The target was a DUF6968 domain-containing protein from Moraxellaceae.

Target sequence: MTQQDSKEKETVKYVIAERQLLAKMRSGEVRLIKMQIGLPEPVESKWEAEIALDGLYPNVVKVPGVDSFQCLNLSFGVVRTALEKFVEAGGQLYWKDGSGPLGLVDLFS

Starting minibinder sequence: SEEEEKELEKILKLVRKYIKKAKKVGVDSPQGALLIKKAKNEVYVLLFLAPIIKKNKKAKKEIKKLVEEFPEGDKEKLKKVLKKALN

Predicted structure:
């Protein structure tokens, strides 16, 4: 019975790419965040991949593609866009060992 | 929640801005296509806010209007994604 858990954390079914970072919120709170991209799978006549940004958002987002390549290309773009918005809002990102702060060049070059 | 509402408003403004700029330079131009791609990425990021959007009929209507402003090739795909995510 999962109805009572509808606002609980969702998870990516089959993770194929993952990165963990320390995120310092504008408030000063530091969290471990985990970004995950799931295995693209055929769904009806198209492909679909899952994205999670655990620690920033509780839910999973699904992105469509004409093939698995497009799903992954879009997935990385969405992750980049979300991290860019976090930093623009005053957040800071660090490697797990605390080194940083990191810019998008450090993460996506 | 209040922080999430502010995030939602910022994303909607940005999507409108990218679409308006894309139309001004031509949606089929290299610059216009890039702006539409940026607008699409913002819409997918917006889906991380689905829990608060589901509770806000005004936000749902604003997003539906915004999707109608996308080029025809993107419009139908975005409608399907949004219907699935924001039901």
């Amino acid at each position: 019975m999962t109805q009572q858990d509808s606002k609980e954390k969702e998870t990516v079914k089959y993770v194929i790419a993952e990165r963990q970072l320390l995120a310092k919120m504008r408030s000063g709170e530091v969290r471990l965040i985990k970004m995950q991209i799931g295995l693209p799978e055929p769904v009806e006549s198209k492909w679909e991949a899952e994205i999670a940004l655990d620690g920033l958002y509780p839910n999973v987002v699904k992105v469509p593609g004409v093939d698995s390549f497009q799903c992954l290309n879009l997935s990385f773009g969405v992750v980049r866009t979300a991290l860019e918005k976090f930093v623009e809002a005053g957040g800071q990102l660090y490697w797990k060992d605390g080194s940083g702060p990191l810019g998008l060049v450090d993460l996506f070059s | 929640s209040e922080e999430e509402e502010k995030e939602l408003e910022k994303i909607l403004k940005l999507v409108r801005k990218y679409i308006k700029k894309a139309k001004k330079v031509g949606v089929d131009s290299p610059q216009g296509a890039l702006l539409i791609k940026k607008a699409k990425n913002e819409v997918y990021v917006l889906l991380f806010l689905a829990p608060i959007i589901k509770k806000n009929k005004k936000a749902k209507k604003e997003i539906k209007k915004l999707v109608e402003e996308f080029p025809e090739g993107d419009k139908e795909k975005l409608k399907k994604v949004l219907k699935k995510a924001l039901n």

All structures and binding outcomes here were predicted by computation, and none was tested by experiment.

With V45→Q, the first candidate was predicted to rank far below the starting design as a binder. The binder's V45, in helix 2, had rested against V78, T81 and A82 on a target helix. Glutamine hydrogen-bonded to the backbone of target V78 and reached K85, but binder E7, I11 and E42 lost nonpolar contacts. A longer, polar side chain probably fitted poorly in a space suited to compact valine.

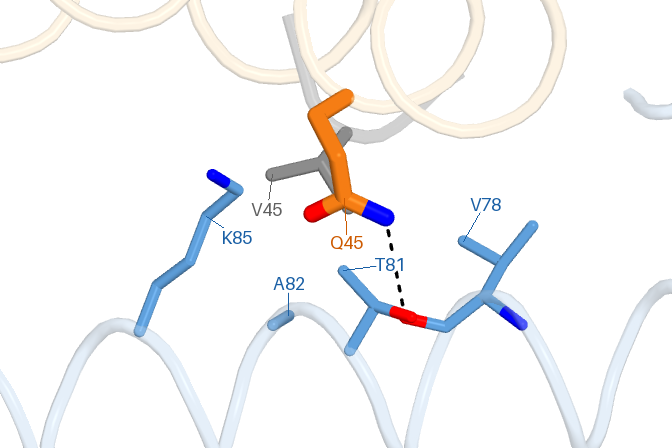
V45→Q beside target V78, T81, A82 and K85, with the old side chain in gray, the new one in orange and target residues in blue. Each close-up shows one of several predicted models, with close polar atoms joined by dashes; the text follows the consensus of the predictions, so the two can differ.

Once F48→L/A50→V was made, the predicted interaction with the target was severely undermined. In binder helix 2, F48 had lain against target I51, L53, Y57 and V61, while A50 only grazed target N59. The candidate could not be placed reliably on the target, so it offered no new contacts to examine. Losing the aromatic ring from a hydrophobic patch was a plausible cause, although the larger residue at position 50 could also have contributed.

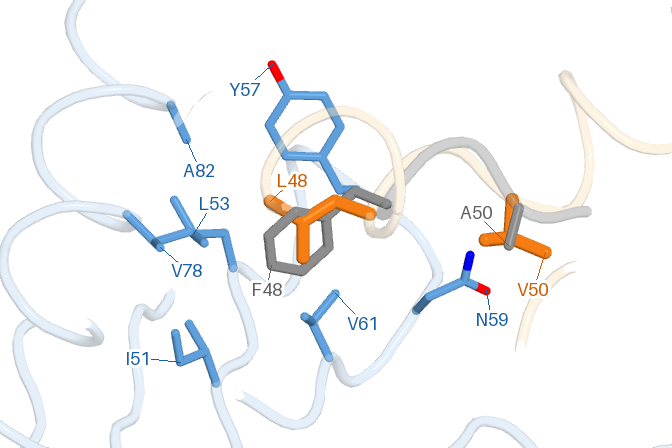
F48→L/A50→V with target I51, L53, Y57, N59 and V61.

In comparison to the starting design, the candidate carrying L14→D showed a gain in predicted affinity. The binder's L14, in helix 1, had hardly reached target K85, whereas aspartate formed a salt bridge with it. Binder K10 also paired with target E88. Both binder residues sat near a like charge too, D14 near target E88 and K10 near target K85, but trading an underused leucine for a charge partner apparently outweighed that cost. This became the best design so far.

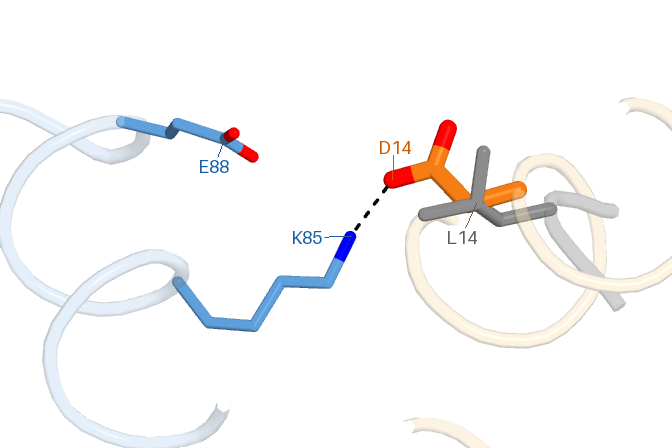
L14→D with target K85 and E88.

With K10→T, the next candidate was expected to bind about as well as the best design so far. Threonine, in binder helix 1, touched target K85 and gave up both the lysine's salt bridge to target E88 and its unfavorable closeness to K85. The attraction and repulsion may have roughly cancelled, making this bridge dispensable. K10 was kept.

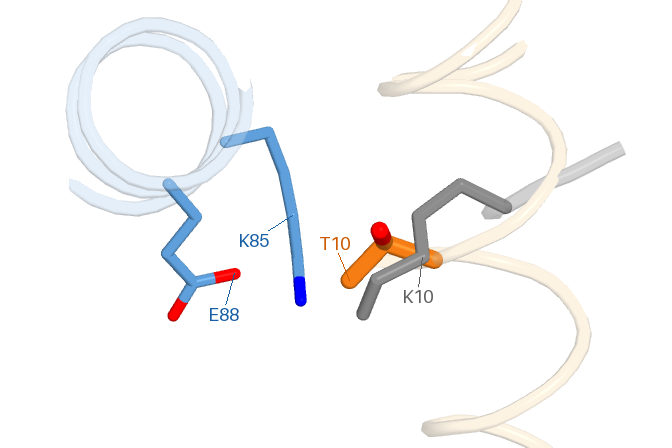
K10→T with target K85 and E88.

Once E7→I/K77→L was made, the modelled interaction was strengthened. In binder helix 1, E7 had hydrogen-bonded to target Y57; isoleucine instead lay against K85, F86 and A89 on the target helix. In binder helix 4, leucine kept the contact that K77 had made with target P64, and elsewhere binder E3 gained contact with target R26. Both edits put hydrophobic side chains against nonpolar surface, which may explain the gain, but neither was tried alone. Both were carried forward with D14 as the new best design so far.

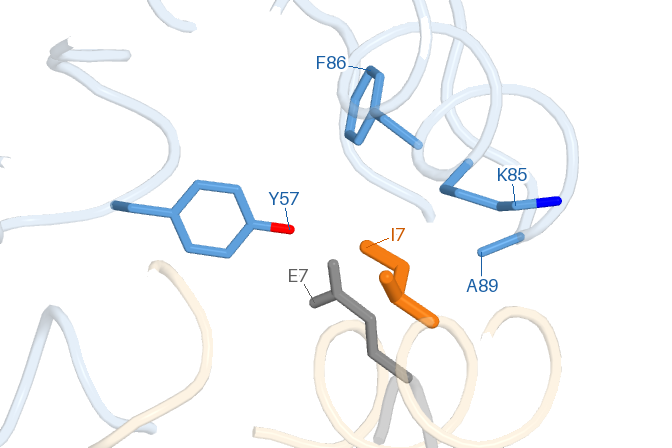
E7→I with target Y57, K85, F86 and A89.

Compared with the best design so far, the candidate carrying K84→E showed essentially no change in predicted affinity. The binder's K84, in helix 4, had formed a salt bridge with target E48 in the starting design but by now only brushed it. Glutamate made no lasting contact, so the charge reversal probably had little to disturb. It was not adopted.

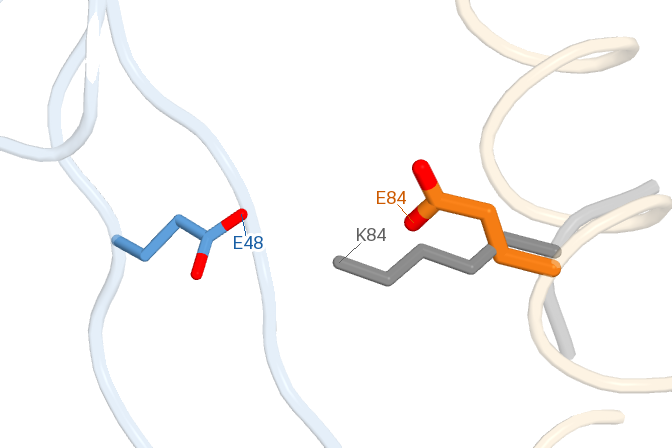
K84→E with target E48.

With I7→D/F48→M, the binder was predicted to rank far below the best design so far. Aspartate abandoned the contacts of I7 with target K85, F86 and A89 and formed a salt bridge with target R26. Methionine kept most of the partners of F48 and added a backbone hydrogen bond with target N59, but lost target A52. A flexible chain may have filled this patch less well than a flat ring, though the loss of isoleucine could have shared the blame.

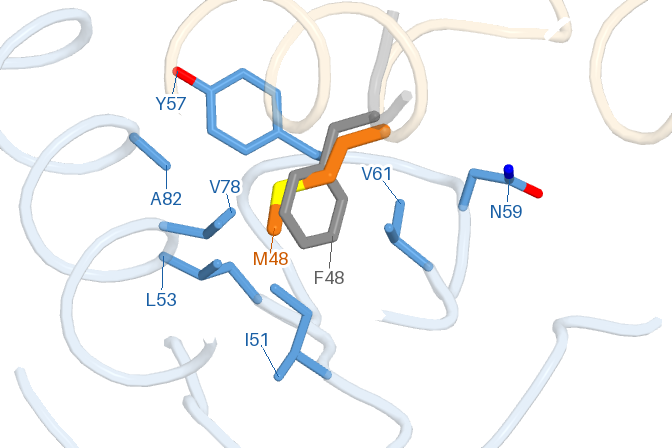
F48→M with target I51, L53, Y57, N59 and V61.

Once I7→E/N41→I was made, the predicted interaction remained about as strong as in the best design so far. The restored glutamate regained its hydrogen bond to target Y57 while still touching target K85 and F86. In binder helix 2, N41 had contacted target G77 and T81, and isoleucine extended this to L74 and V78. Either the edits offset each other or both mattered little, so isoleucine at position 7 was not indispensable in this setting. Neither edit was kept.

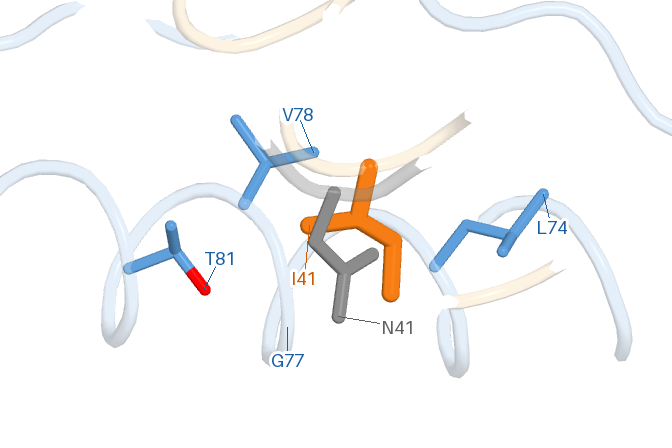
N41→I with target L74, G77, V78 and T81.

Relative to the best design so far, the candidate carrying N41→I/V81→N showed no appreciable change in computed affinity. The binder's I41 again spread across target L74, G77, V78 and T81, and asparagine in binder helix 4 kept the valine's contact with target P64. For a second time, broader hydrophobic contact at position 41 came without a net benefit, and the pair was set aside.

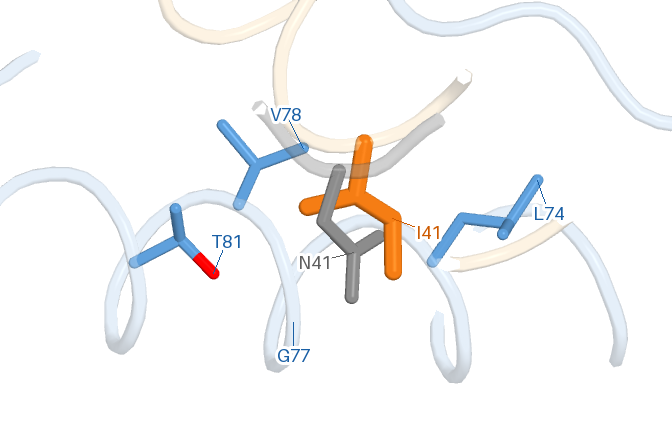
N41→I, from the N41→I/V81→N candidate, with target L74, G77, V78 and T81.

With L78→I, the binder likely ranked alongside the best design so far. Neither leucine nor isoleucine at this helix 4 position made sustained contact with the target, which fitted the neutral prediction. Binder Y44 lost contact with target V63 and V78 in this model, at no evident cost. L78 stayed.

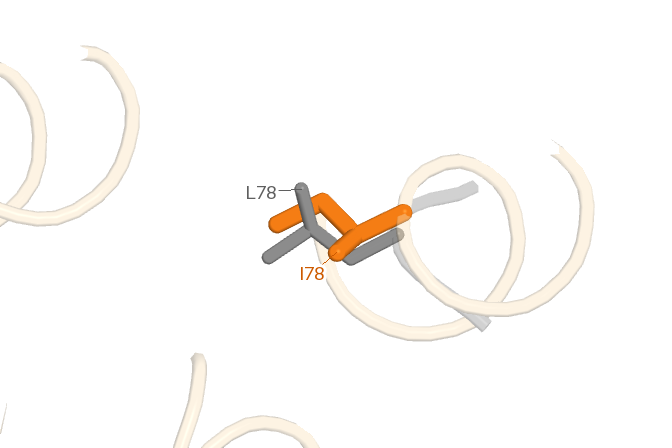
L78→I, with no target residue near enough to be drawn.

Once Y44→E was made, the predicted interaction was greatly weakened. The binder's Y44, in helix 2, had spanned V63 and P64 on a target strand and L74 and V78 on a target helix. Glutamate retained only V78. It probably failed on both size and chemistry, covering less of this hydrophobic surface while bringing a charge that found no partner.

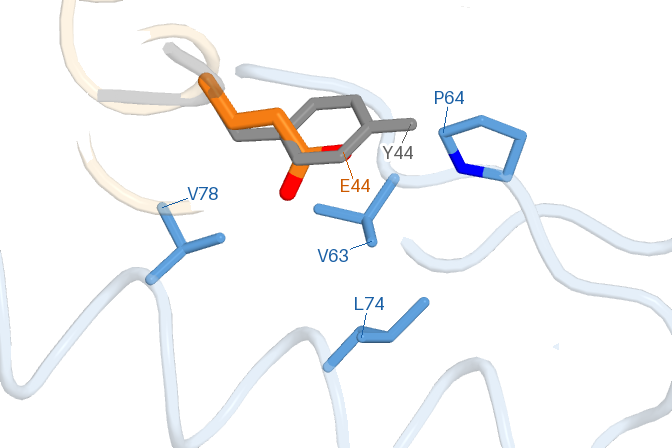
Y44→E with target V63, P64, L74 and V78.

In comparison to the best design so far, the candidate carrying L78→I/V81→N showed about the same predicted affinity. Binder position 78 stayed clear of the target, while N81 touched target P64 and added a hydrogen bond to the backbone of target K62. Since L78→I had been neutral alone, asparagine at position 81 appeared to be tolerated without helping, despite the extra bond. Neither edit was carried forward.

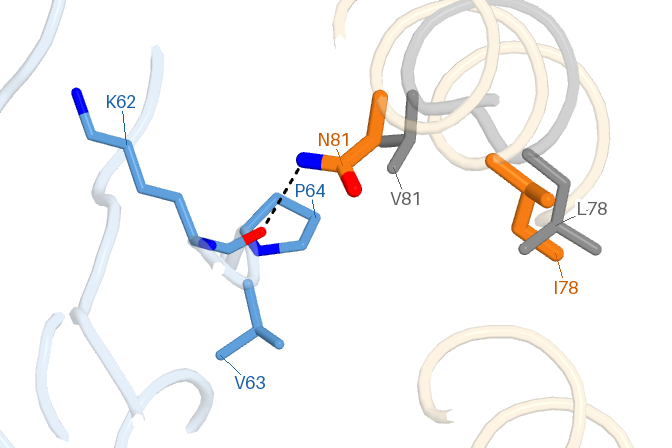
L78→I/V81→N with target K62, V63 and P64.

With E4→D, the binder was expected to rank level with the best design so far. Near the start of binder helix 1, E4 had skimmed L56 and Y57 in a target loop, and aspartate skimmed only Y57. Shortening a peripheral side chain while preserving its charge apparently changed little, and E4 remained.

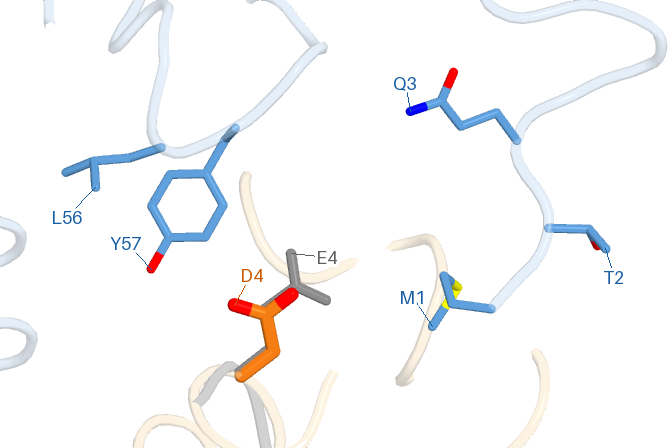
E4→D with target L56 and Y57 and the target's N-terminal residues.

Once E4→F/V45→R was made, the modelled interaction was badly undermined. No dependable bound arrangement emerged, so the new side chains could not be examined. The binder's E4 had been marginal, but V45 had sat against target T81 and A82, where a long, charged arginine would be hard to accommodate. That reading agreed with the glutamine result, although the phenylalanine could also have done harm.

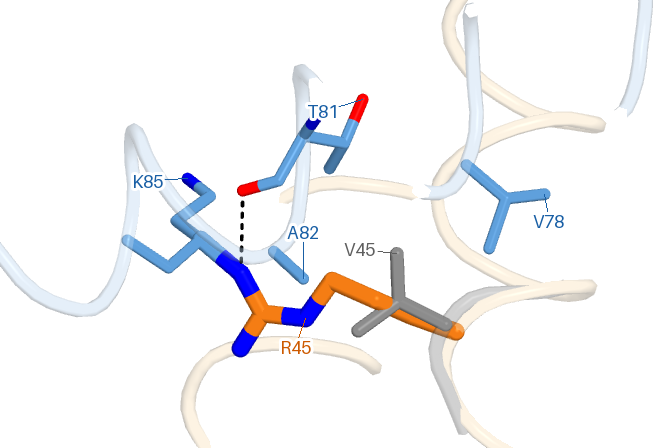
V45→R with target V78, T81, A82 and K85.

Compared with the best design so far, the candidate carrying E4→L showed a loss of predicted affinity. Leucine made fuller contact with the target loop than glutamate had, settling against Y57 and P58. Meanwhile binder N41 lost target G77, and binder Y44 lost target V63. Those contacts had also lapsed in other candidates, the latter harmlessly, so they did not clearly explain the decline. The edit was dropped.

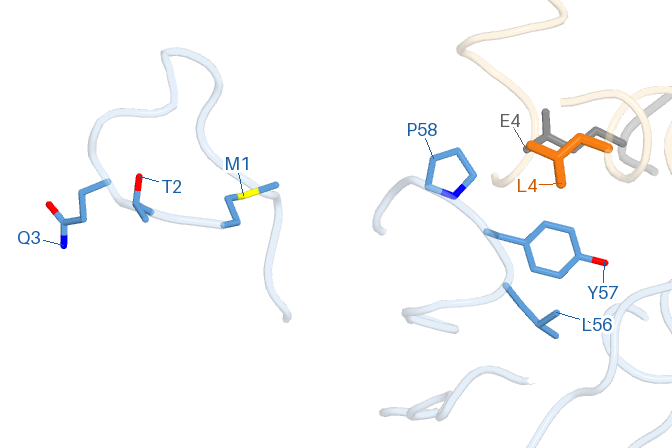
E4→L with target L56, Y57 and P58.

With E4→D/Y44→I, the binder was predicted to rank below the best design so far. The binder's D4 again just reached target Y57. Isoleucine at position 44 held on to target L74 and V78 but lost V63 and P64. Because E4→D had been neutral alone, the loss most likely came from replacing tyrosine. The penalty was milder than with glutamate, suggesting that hydrophobic character helped but that the ring's reach to the target strand mattered too.

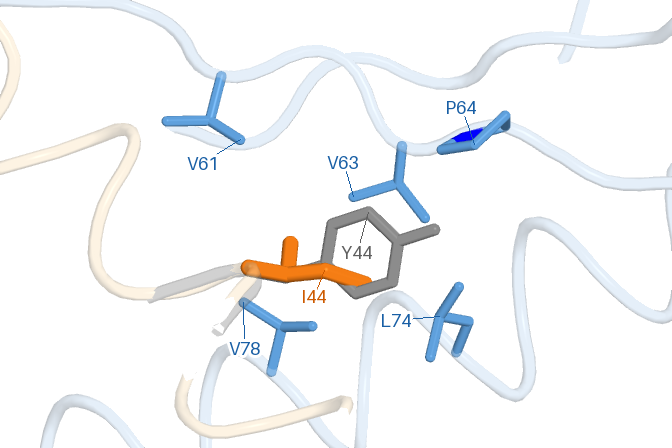
Y44→I with target V61, V63, P64, L74 and V78.

Once E3→V was made, the predicted interaction was largely preserved. The binder's E3, in helix 1, had touched target M25 and R26 and hydrogen-bonded to the backbone of R26. Valine gave all this up and only grazed target A89, so these contacts at the rim probably contributed little. The edit was not retained.

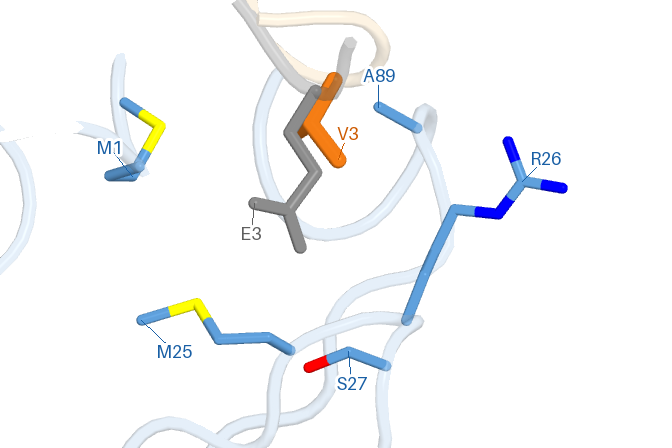
E3→V with target M25, R26, S27 and A89.

The best design overall carried E7→I/L14→D/K77→L. It had a confidently modelled interface and was predicted to bind far better than the starting design.

Final sequence: SEEEEKILEKILKDVRKYIKKAKKVGVDSPQGALLIKKAKNEVYVLLFLAPIIKKNKKAKKEIKKLVEEFPEGDKELLKKVLKKALN

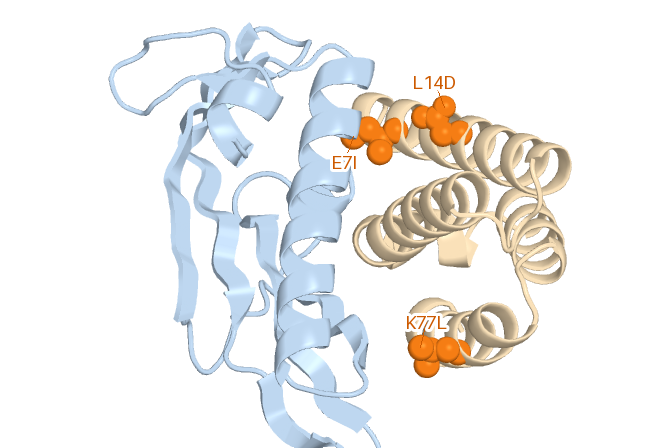
The whole final complex, with the target in pale blue, the binder in pale orange and the side chains that differ from the start as orange spheres.

For this target, the predictions favored an interface built around binder helix 2. Position 44 did best with tyrosine, a large ring bridging target V63, P64, L74 and V78, and position 45 with a compact hydrophobic residue against target T81 and A82. Phenylalanine at position 48, against the patch around target I51, L53, Y57 and V61, appeared worth preserving, although it was only ever replaced alongside another edit.

Around that core, the predictions favored an acidic residue at binder position 14 to pair with target K85. They also favored the combination of isoleucine at position 7, against target K85, F86 and A89, and leucine at position 77, against target P64, with the individual contributions unresolved. Binder positions 3, 10, 41, 78, 81 and 84 tolerated the replacements tried without predicted gain. The changes to avoid were a charged or smaller residue at position 44, a long polar one at 45, leucine in place of the acidic residue at 4, and probably loss of the ring at 48. An added hydrogen bond or a wider contact was not enough in itself to improve predicted binding.